A minibinder against a sigma-70 family sigma factor

The surface covered by this binder lay on a sigma-70 family RNA polymerase sigma factor from Flavobacteriales. It was largely helical, with aromatic and aliphatic side chains interspersed among charged and polar ones. All structures and binding effects described here were computed, not measured.

Target sequence: MTSRVEKLFKDNYTFLCLVSFAIVKDRDVAKDIVQDFFVSFWNKRESISITTSFASYARKSVKNLSLLYLEKEKKEKRVRNDLDSDNFSTQPASEKSSKNNKLYDLLNQMPDKRKEIFISFVVDGKSYSEIAESKGVSKNTVKTQMKRAYAFLRSHKKEDFI

Starting binder, 88 residues: GEEEREELLEEVSSYRGEMMMAKFRLIIEYPSLTEDELAKIFEELNAMRDELLEEIAEAEDPEDLKRARERFQRLKDRVAYLVSPENQ

Computed backbone of the complex, before any changes:
């Protein structure tokens, strides 16, 4: 029982941090939002209606929490000038397609180093040179990891979509 | 105003998932695209996104937000063009 929740956390953590980071542009804030999501999910899981996969539900929830964070930051700036600060959050029902589940599964089958490089380029929008510098590897290593990531994803197209 | 900026930010944030899915489709469903072609396409899309986010962050009046919305539409149009089967 506990191993299933731990597996969900390990399998989804990096991807959800990327979803949040794309919105808030702050890695520490993104990590906090994802951690808060998992705590909230665990505490409220019996009252949450999940109509699709966990990954689809979690992605939408983390996206909404990230948008709420941006709204909260704007209100805190306005509170220094204004007096209105009340706010509520809601638990959304997931409506994302099963295609997100398959993509998530493929990403998690990559070695962690390759997955991180792939996500840095595709999601974070860093150049190969920026990735090489931040990871302490050569640009050729980044290229090789990206080639392997593309090959891996392409090879699983036949299995997953036949 | 601030309300219009917040609305545009929410729309762009909602689109980030769609752009990510489109990039995965270009990798998986278009095997004729080489690694170099994919890298060039993704660098273009990332630059368009970054320019859009910067313009939204610096927007102060309705004309600024109008230009940002036009940039956002251009990004969406570019993505739609790239994932159209007849264009690859």
């Amino acid at each position: 029982m506990t191993s299933r929740v731990e597996k969900l956390f390990k399998d989804n953590y990096t991807f959800l941090c990327l979803v949040s980071f794309a919105i808030v542009k702050d890695r520490d804030v993104a990590k906090d939002i994802v951690q808060d999501f998992f705590v909230s999910f665990w505490n409220k899981r019996e009252s949450i209606s999940i109509t699709t996969s966990f990954a689809s539900y979690a992605r939408k929830s983390v996206k909404n929490l990230s948008l709420l964070y941006l709204e909260k930051e704007k209100k805190e700036k306005r509170v220094r000038n204004d007096l209105d600060s009340d706010n509520f959050s809601t638990q959304p029902a997931s409506e994302k397609s099963s295609k997100n589940n398959k993509l998530y599964d493929l990403l998690n089958q990559m070695p962690d180093k390759r997955k991180e490089i792939f996500i840095s380029f595709v999601v974070d929008g860093k150049s190969y040179s920026e990735i090489a510098e931040s990871k302490g590897v050569s640009k050729n290593t980044v290229k090789t990891q990206m080639k392997r990531a593309y090959a891996f994803l392409r090879s699983h197209k036949k299995e997953d979509f036949i | 105003g601030e309300e219009e900026r917040e609305e545009l930010l929410e729309e762009v944030s909602s689109y980030r998932g769609e752009m990510m899915m489109a990039k995965f489709r270009l990798i998986i469903e278009y095997p004729s695209l080489t690694e170099d072609e994919l890298a060039k396409i993704f660098e273009e899309l990332n630059a368009m996104r970054d320019e859009l986010l910067e313009e939204i962050a610096e927007a102060e009046d309705p004309e600024d937000l109008k230009r940002a919305r036009e940039r956002f539409q251009r990004l969406k149009d570019r993505v739609a063009y790239l994932v159209s089967p007849e264009n690859q």

The binder initially met the target through its first two helices and the loop between them. Each candidate was made by mutating the best design so far and was compared with it. All mutations were in the binder, and target residues are identified as such.

Candidate 1. Asn46→His replaced a residue in helix 2 that rested against target Gly125. The variant was predicted to bind more strongly than the starting design. Histidine kept that contact and also reached target Phe121, while binder Asp36 gained a salt bridge to target Lys143. The ring probably offered the phenylalanine a broader packing surface than the amide had. The mutation was carried forward.

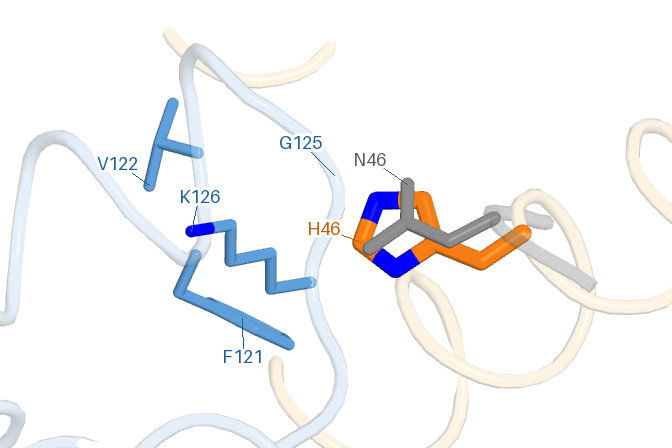
Asn46→His near target Phe121 and Gly125, with the old side chain in gray, the new one in orange and target residues in blue. These views use one predicted model apiece and draw its polar contacts as dashes; only those that persist from model to model count as bonds in the text.

Candidate 2. Glu35→Asp and His46→Val both altered helix 2. Glu35 had hydrogen-bonded to target Tyr128 and touched target Lys143, Met146, Lys147 and Tyr150; His46 had met target Phe121 and Gly125. Following these mutations, the binder was expected to bind about as strongly as before, and neither was kept. In a shifted pose, Asp35 formed a salt bridge with target Arg154 and Val46 met target Phe121 and Tyr128, but binder Lys23 lost its hold on target Val122. Gains and losses may have cancelled.

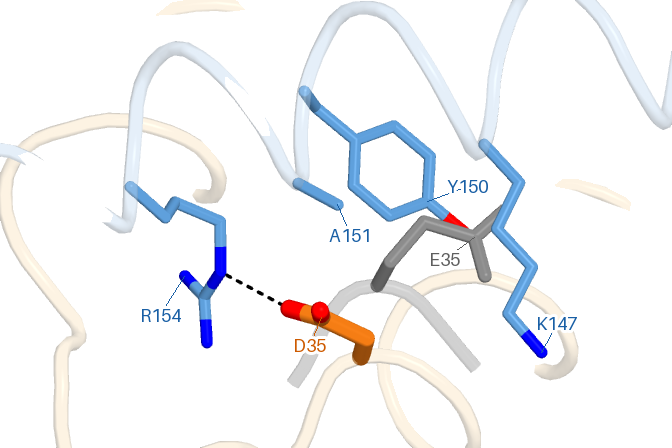
Glu35→Asp near target Lys147, Tyr150, Ala151 and Arg154, with the old binder superimposed on the new pose.

Candidate 3. Glu43→Val changed a helix 2 residue that lay against target Phe121. The mutation weakened predicted binding and was dropped. Valine made no lasting contact with the target. Its short, branched side chain probably lacked the reach of glutamate, and it is also less suited to a helix.

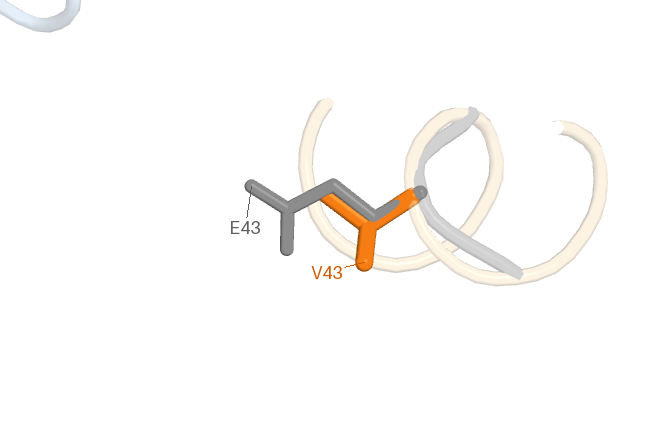
Glu43→Val, with the old binder superimposed on the new pose.

Candidate 4. Tyr15→Arg, at a helix 1 position with no regular target partner, was combined with Glu35→Met, which removed the carboxylate beside target Tyr128, Lys143 and Lys147. In predicted binding, the pair made the binder far inferior to the best design so far, and it was discarded. No reliable bound arrangement emerged. Loss of negative charge near the lysines was a plausible cause, although the two mutations could not be separated.

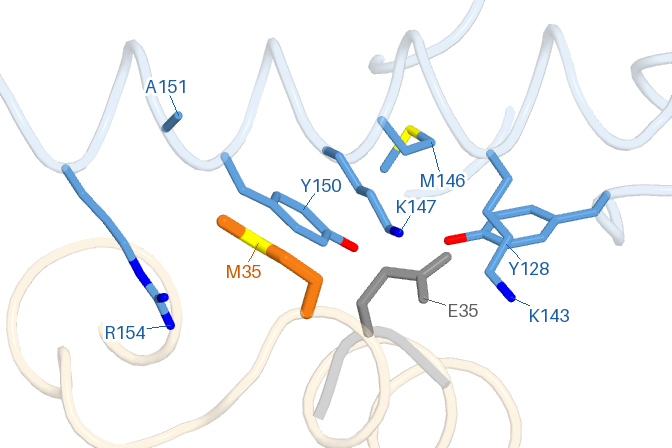
Glu35→Met among target Tyr128, Lys143, Lys147 and Tyr150.

Candidate 5. Glu35→Lys reversed the charge beside the same target lysines, and Glu43→Asp shortened the side chain touching target Phe121. By the model's reckoning, this variant was a much weaker binder, and it was set aside. It could not be placed on the target with confidence. Repulsion between lysines may have contributed, as may the reduced reach at binder position 43.

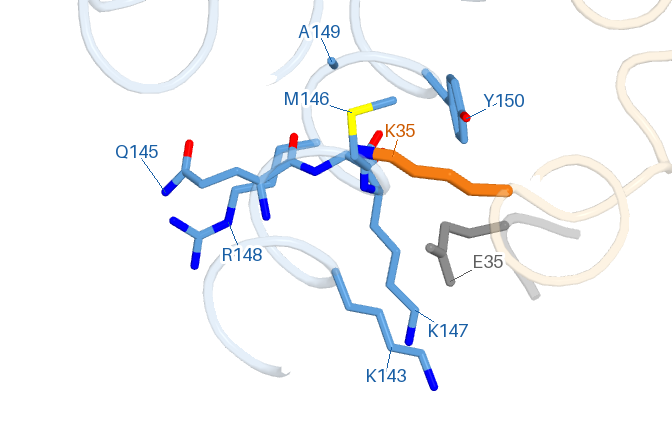
Glu35→Lys near target Lys143, Met146, Lys147 and Tyr150.

Candidate 6. Ser14→Thr in helix 1 and Ala57→Glu in helix 2 changed two residues that had no consistent contact with the target. The variant was expected to show stronger binding than the best design so far. Thr14 now touched target Asp11, whereas Glu57 remained without a partner. The added methyl group may have extended the packing of helix 1, but an indirect effect of the glutamate could not be excluded. Both mutations were retained.

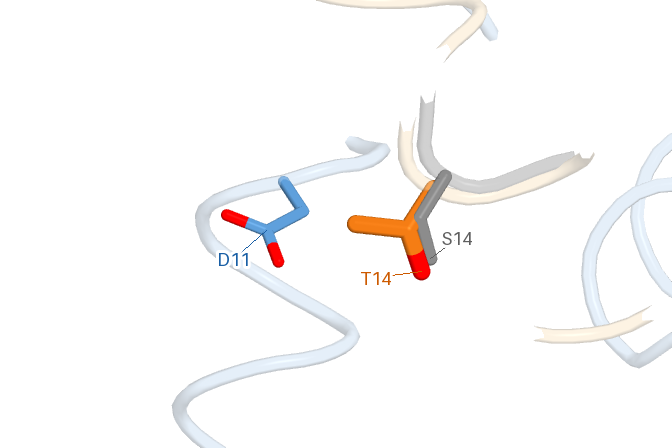
Ser14→Thr beside target Asp11, with the old binder superimposed on the new pose.

Candidate 7. Glu35→Gln put an amide of similar size in place of the carboxylate that hydrogen-bonded to target Tyr128 and lay among target Lys143, Lys147 and Tyr150. Following this mutation, the binder was predicted to bind far more weakly, so glutamate stayed. Glutamine still touched target Lys147 and Tyr150, but its hydrogen bond went to the backbone of target Lys143 instead. Since the shape had hardly changed, this single mutation suggested that the site needed the negative charge, the bond to the tyrosine, or both. The tolerance of aspartate in candidate 2 pointed toward charge.

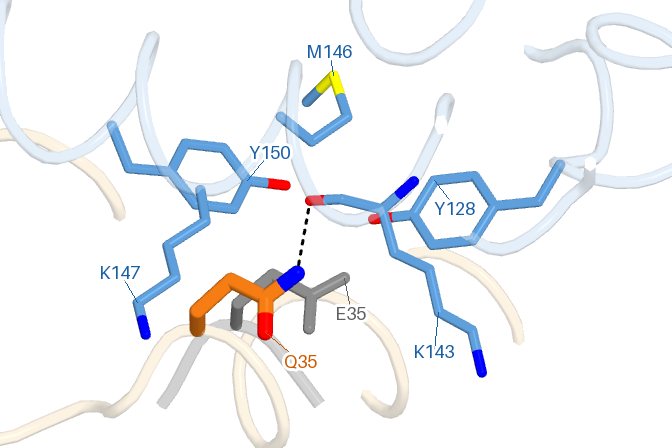
Glu35→Gln among target Tyr128, Lys143, Lys147 and Tyr150.

Candidate 8. Ile27→Leu was paired with Pro31→Asn. Ile27, in helix 1, had nestled against target Phe118, Tyr150 and Leu153, with its backbone hydrogen-bonded to target Arg154; Pro31, in the loop, had only grazed that arginine. The pair greatly weakened computed binding and was not kept. With no dependable complex to inspect, the cause remained uncertain. Different branching could have spoiled the hydrophobic fit, or losing proline could have loosened the loop.

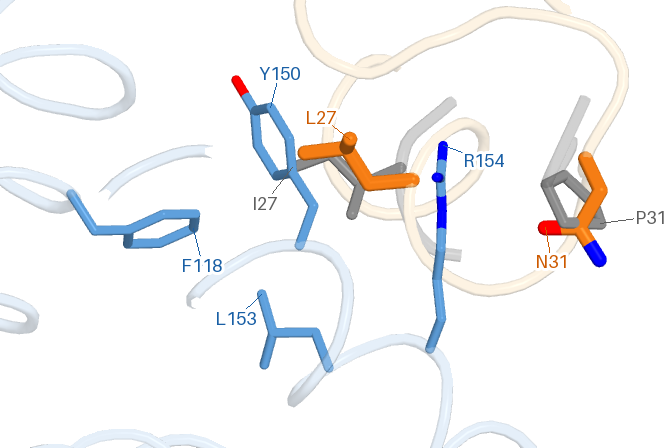
Ile27→Leu and Pro31→Asn near target Phe118, Tyr150, Leu153 and Arg154.

Candidate 9. Phe24→Leu and Phe42→Met removed an aromatic ring from each interface helix. Phe24 had contacted target Leu103, Phe118 and Ile162, and Phe42 had contacted target Phe121 and Val122. In modelled affinity, the result was far inferior to the best design so far, and both phenylalanines stayed. The binder found no well-defined position on the target. The replacements probably filled this hydrophobic surface less well, though the share of each was unknown.

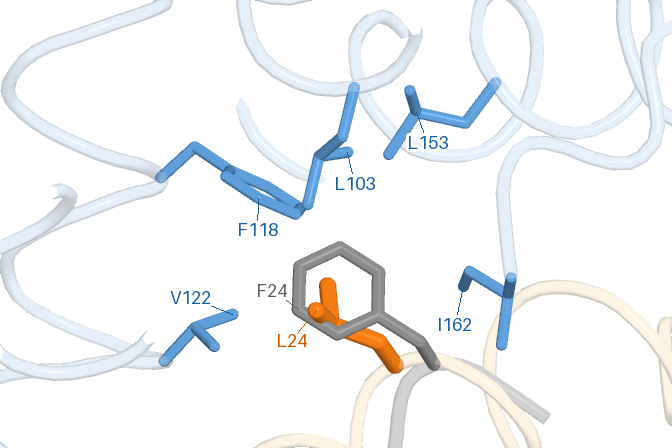
Phe24→Leu among target Leu103, Phe118, Val122, Leu153 and Ile162.

Candidate 10. Arg25→Val changed a helix 1 residue touching target Ile162, and Leu38→Glu changed a helix 2 residue lying on target Tyr150. The model rated the variant a much weaker binder, and it was discarded. No trustworthy binding geometry was obtained. Placing a carboxylate where leucine had covered an aromatic ring seemed the likelier penalty, because burying a charge is costly, but this candidate did not isolate it.

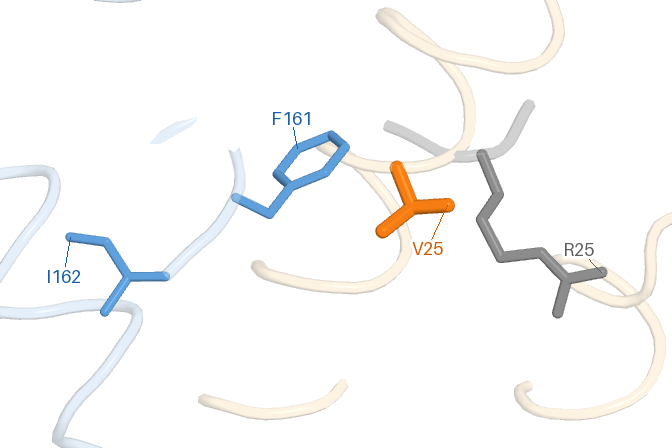
Arg25→Val beside target Phe161 and Ile162.

Candidate 11. Leu9→Arg replaced a helix 1 residue that leaned on Thr52 and Ser53 in a target loop. The variant was predicted to show weaker binding than the best design so far and was dropped. Arginine held no persistent contact. Its flexible, charged side chain presumably favored solvent over the small patch that leucine had covered.

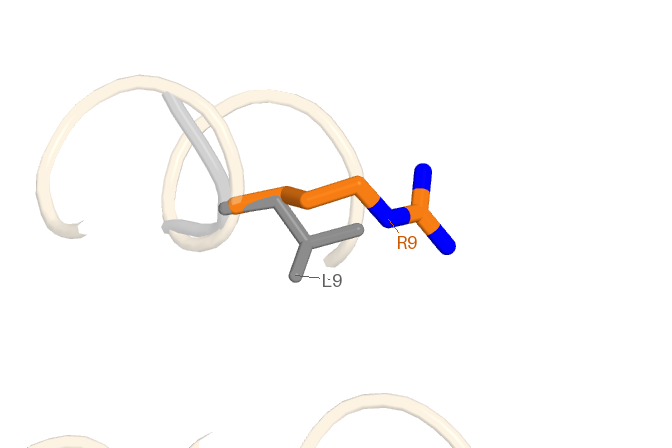
Leu9→Arg, with the old binder superimposed on the new pose.

Candidate 12. Arg16→Gln in helix 1 accompanied Ala39→Tyr in helix 2. Arg16 had touched target Phe15 and lain close to target Arg59, while Ala39 had touched target Tyr128. With these mutations, the binder was computed to bind more strongly. Gln16 settled against target Ala55, and Tyr39 spanned target Phe121 and Tyr128, although binder Glu43 lost its contact with that phenylalanine. Relief of repulsion between the arginines and broader aromatic packing could each have helped. Both mutations were carried forward.

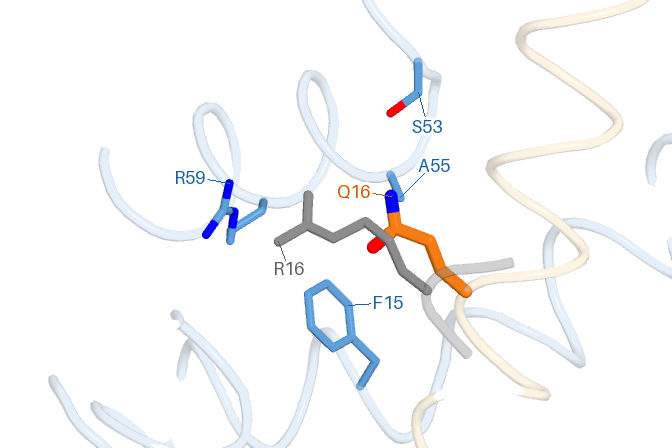
Arg16→Gln near target Phe15, Ser53, Ala55 and Arg59.

Candidate 13. Arg25→Trp placed a large aromatic group at the position touching target Ile162. It left predicted binding essentially unchanged and was not adopted. Tryptophan reached target Thr14 and Leu18 as well, the pose shifted, and binder Glu18 gained a salt bridge to target Arg59. The contacts did not explain why these additions brought no benefit.

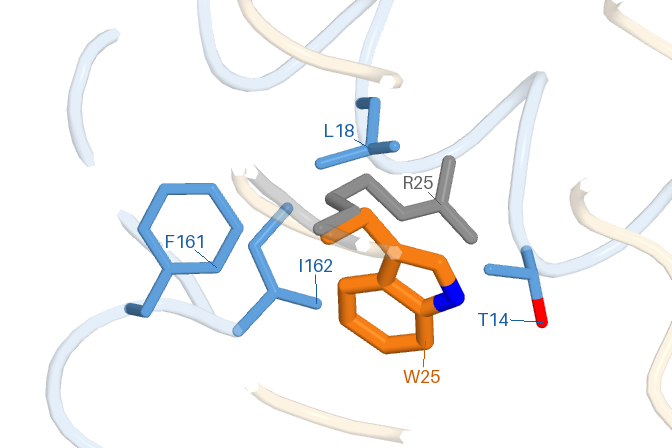
Arg25→Trp near target Thr14, Leu18, Phe161 and Ile162, with the old binder superimposed on the new pose.

Candidate 14. Ser13→Tyr and Arg25→Val both altered helix 1. Ser13 had touched target Phe54 and hydrogen-bonded to the backbone of target Ala55, and Arg25 had met target Ile162. In expected binding, the variant was on par with the best design so far, which remained in place. The binder shifted, and neither new side chain held a contact, so the old interactions appeared dispensable or compensated. The tolerance of Val25 also cast further suspicion on Leu38→Glu in candidate 10.

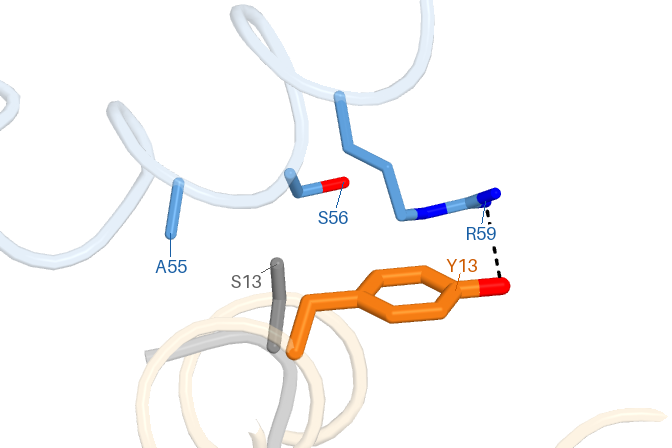
Ser13→Tyr near target Ala55, Ser56 and Arg59, with the old binder superimposed on the new pose.

Candidate 15. Arg25→Lys preserved the positive charge of the residue beside target Ile162. By the model's reckoning, the variant was about as good a binder as the best design so far, and arginine stayed. Lysine did not maintain the contact, again suggesting that it contributed little.

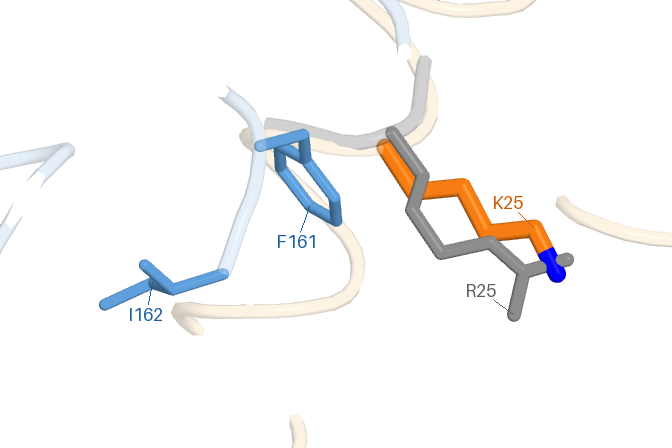
Arg25→Lys beside target Phe161 and Ile162.

Candidate 16. Met20→Phe and Met21→Trp enlarged two neighbors in helix 1. Met20 had contacted target Phe15, Leu18 and Val123, and Met21 had contacted target Ile162. Binding was predicted to be comparable to that of the best design so far, and the pair was not retained. Phe20 met target Leu18, Leu103, Val122 and Val123, while Trp21 reached target Lys99, Asn100 and Leu103. However, binder Phe24 lost target Phe118 and binder Arg25 lost target Ile162, so the bulk may simply have redistributed the packing.

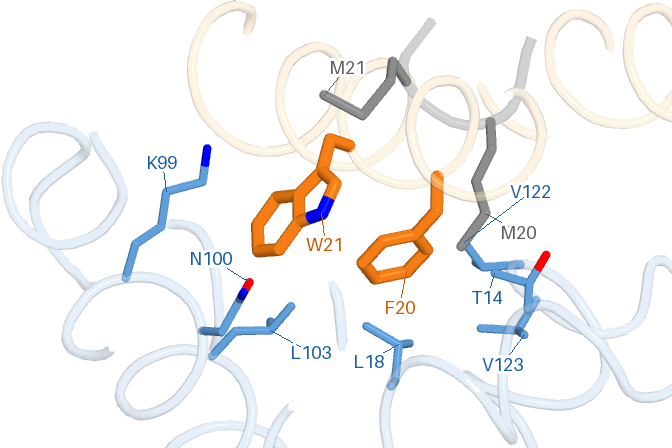
Met20→Phe and Met21→Trp near target Leu18, Lys99, Asn100, Leu103, Val122 and Val123.

The best design overall was candidate 12, which carried Ser14→Thr, Arg16→Gln, Ala39→Tyr, Asn46→His and Ala57→Glu. Its interface was modelled with confidence, and its predicted binding was far stronger than that of the starting design.

Final sequence: GEEEREELLEEVSTYQGEMMMAKFRLIIEYPSLTEDELYKIFEELHAMRDELLEEIEEAEDPEDLKRARERFQRLKDRVAYLVSPENQ

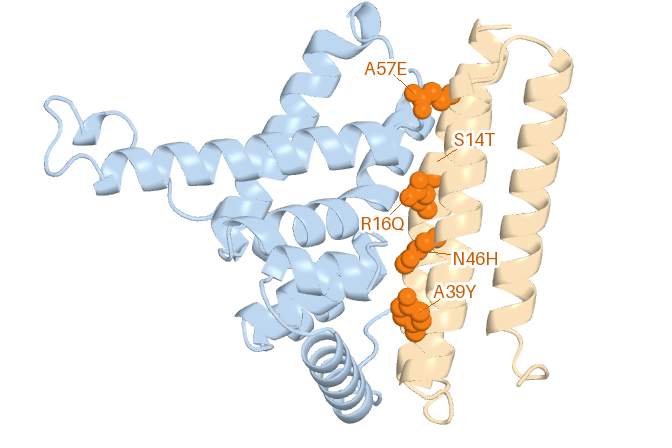
The whole final complex, with the target in pale blue, the binder in pale orange and side chains that differ from the start as orange spheres.

The predictions favored a hydrophobic center, with binder Phe24, Ile27, Leu38 and Phe42 covering target Phe118, Phe121, Val122 and Tyr150. Removing the rings, changing the branching or adding charge there accompanied large predicted losses, though always in paired mutations. The clearest single preference was for an acidic residue at binder position 35, beside target Lys143 and Lys147. Neutral or positive replacements there were ones to avoid.

Around this center, the predictions favored binder His46 and preferred Leu9 to arginine and Glu43 to valine, the last tested only before Tyr39 was introduced. They also favored two binder pairs, Thr14 with Glu57 and neutral Gln16 with aromatic Tyr39, the latter suggesting that positive charge near target Arg59 was best avoided. Binder position 25 accepted varied side chains, and extra aromatic bulk there or at positions 13, 20 and 21 brought no predicted gain.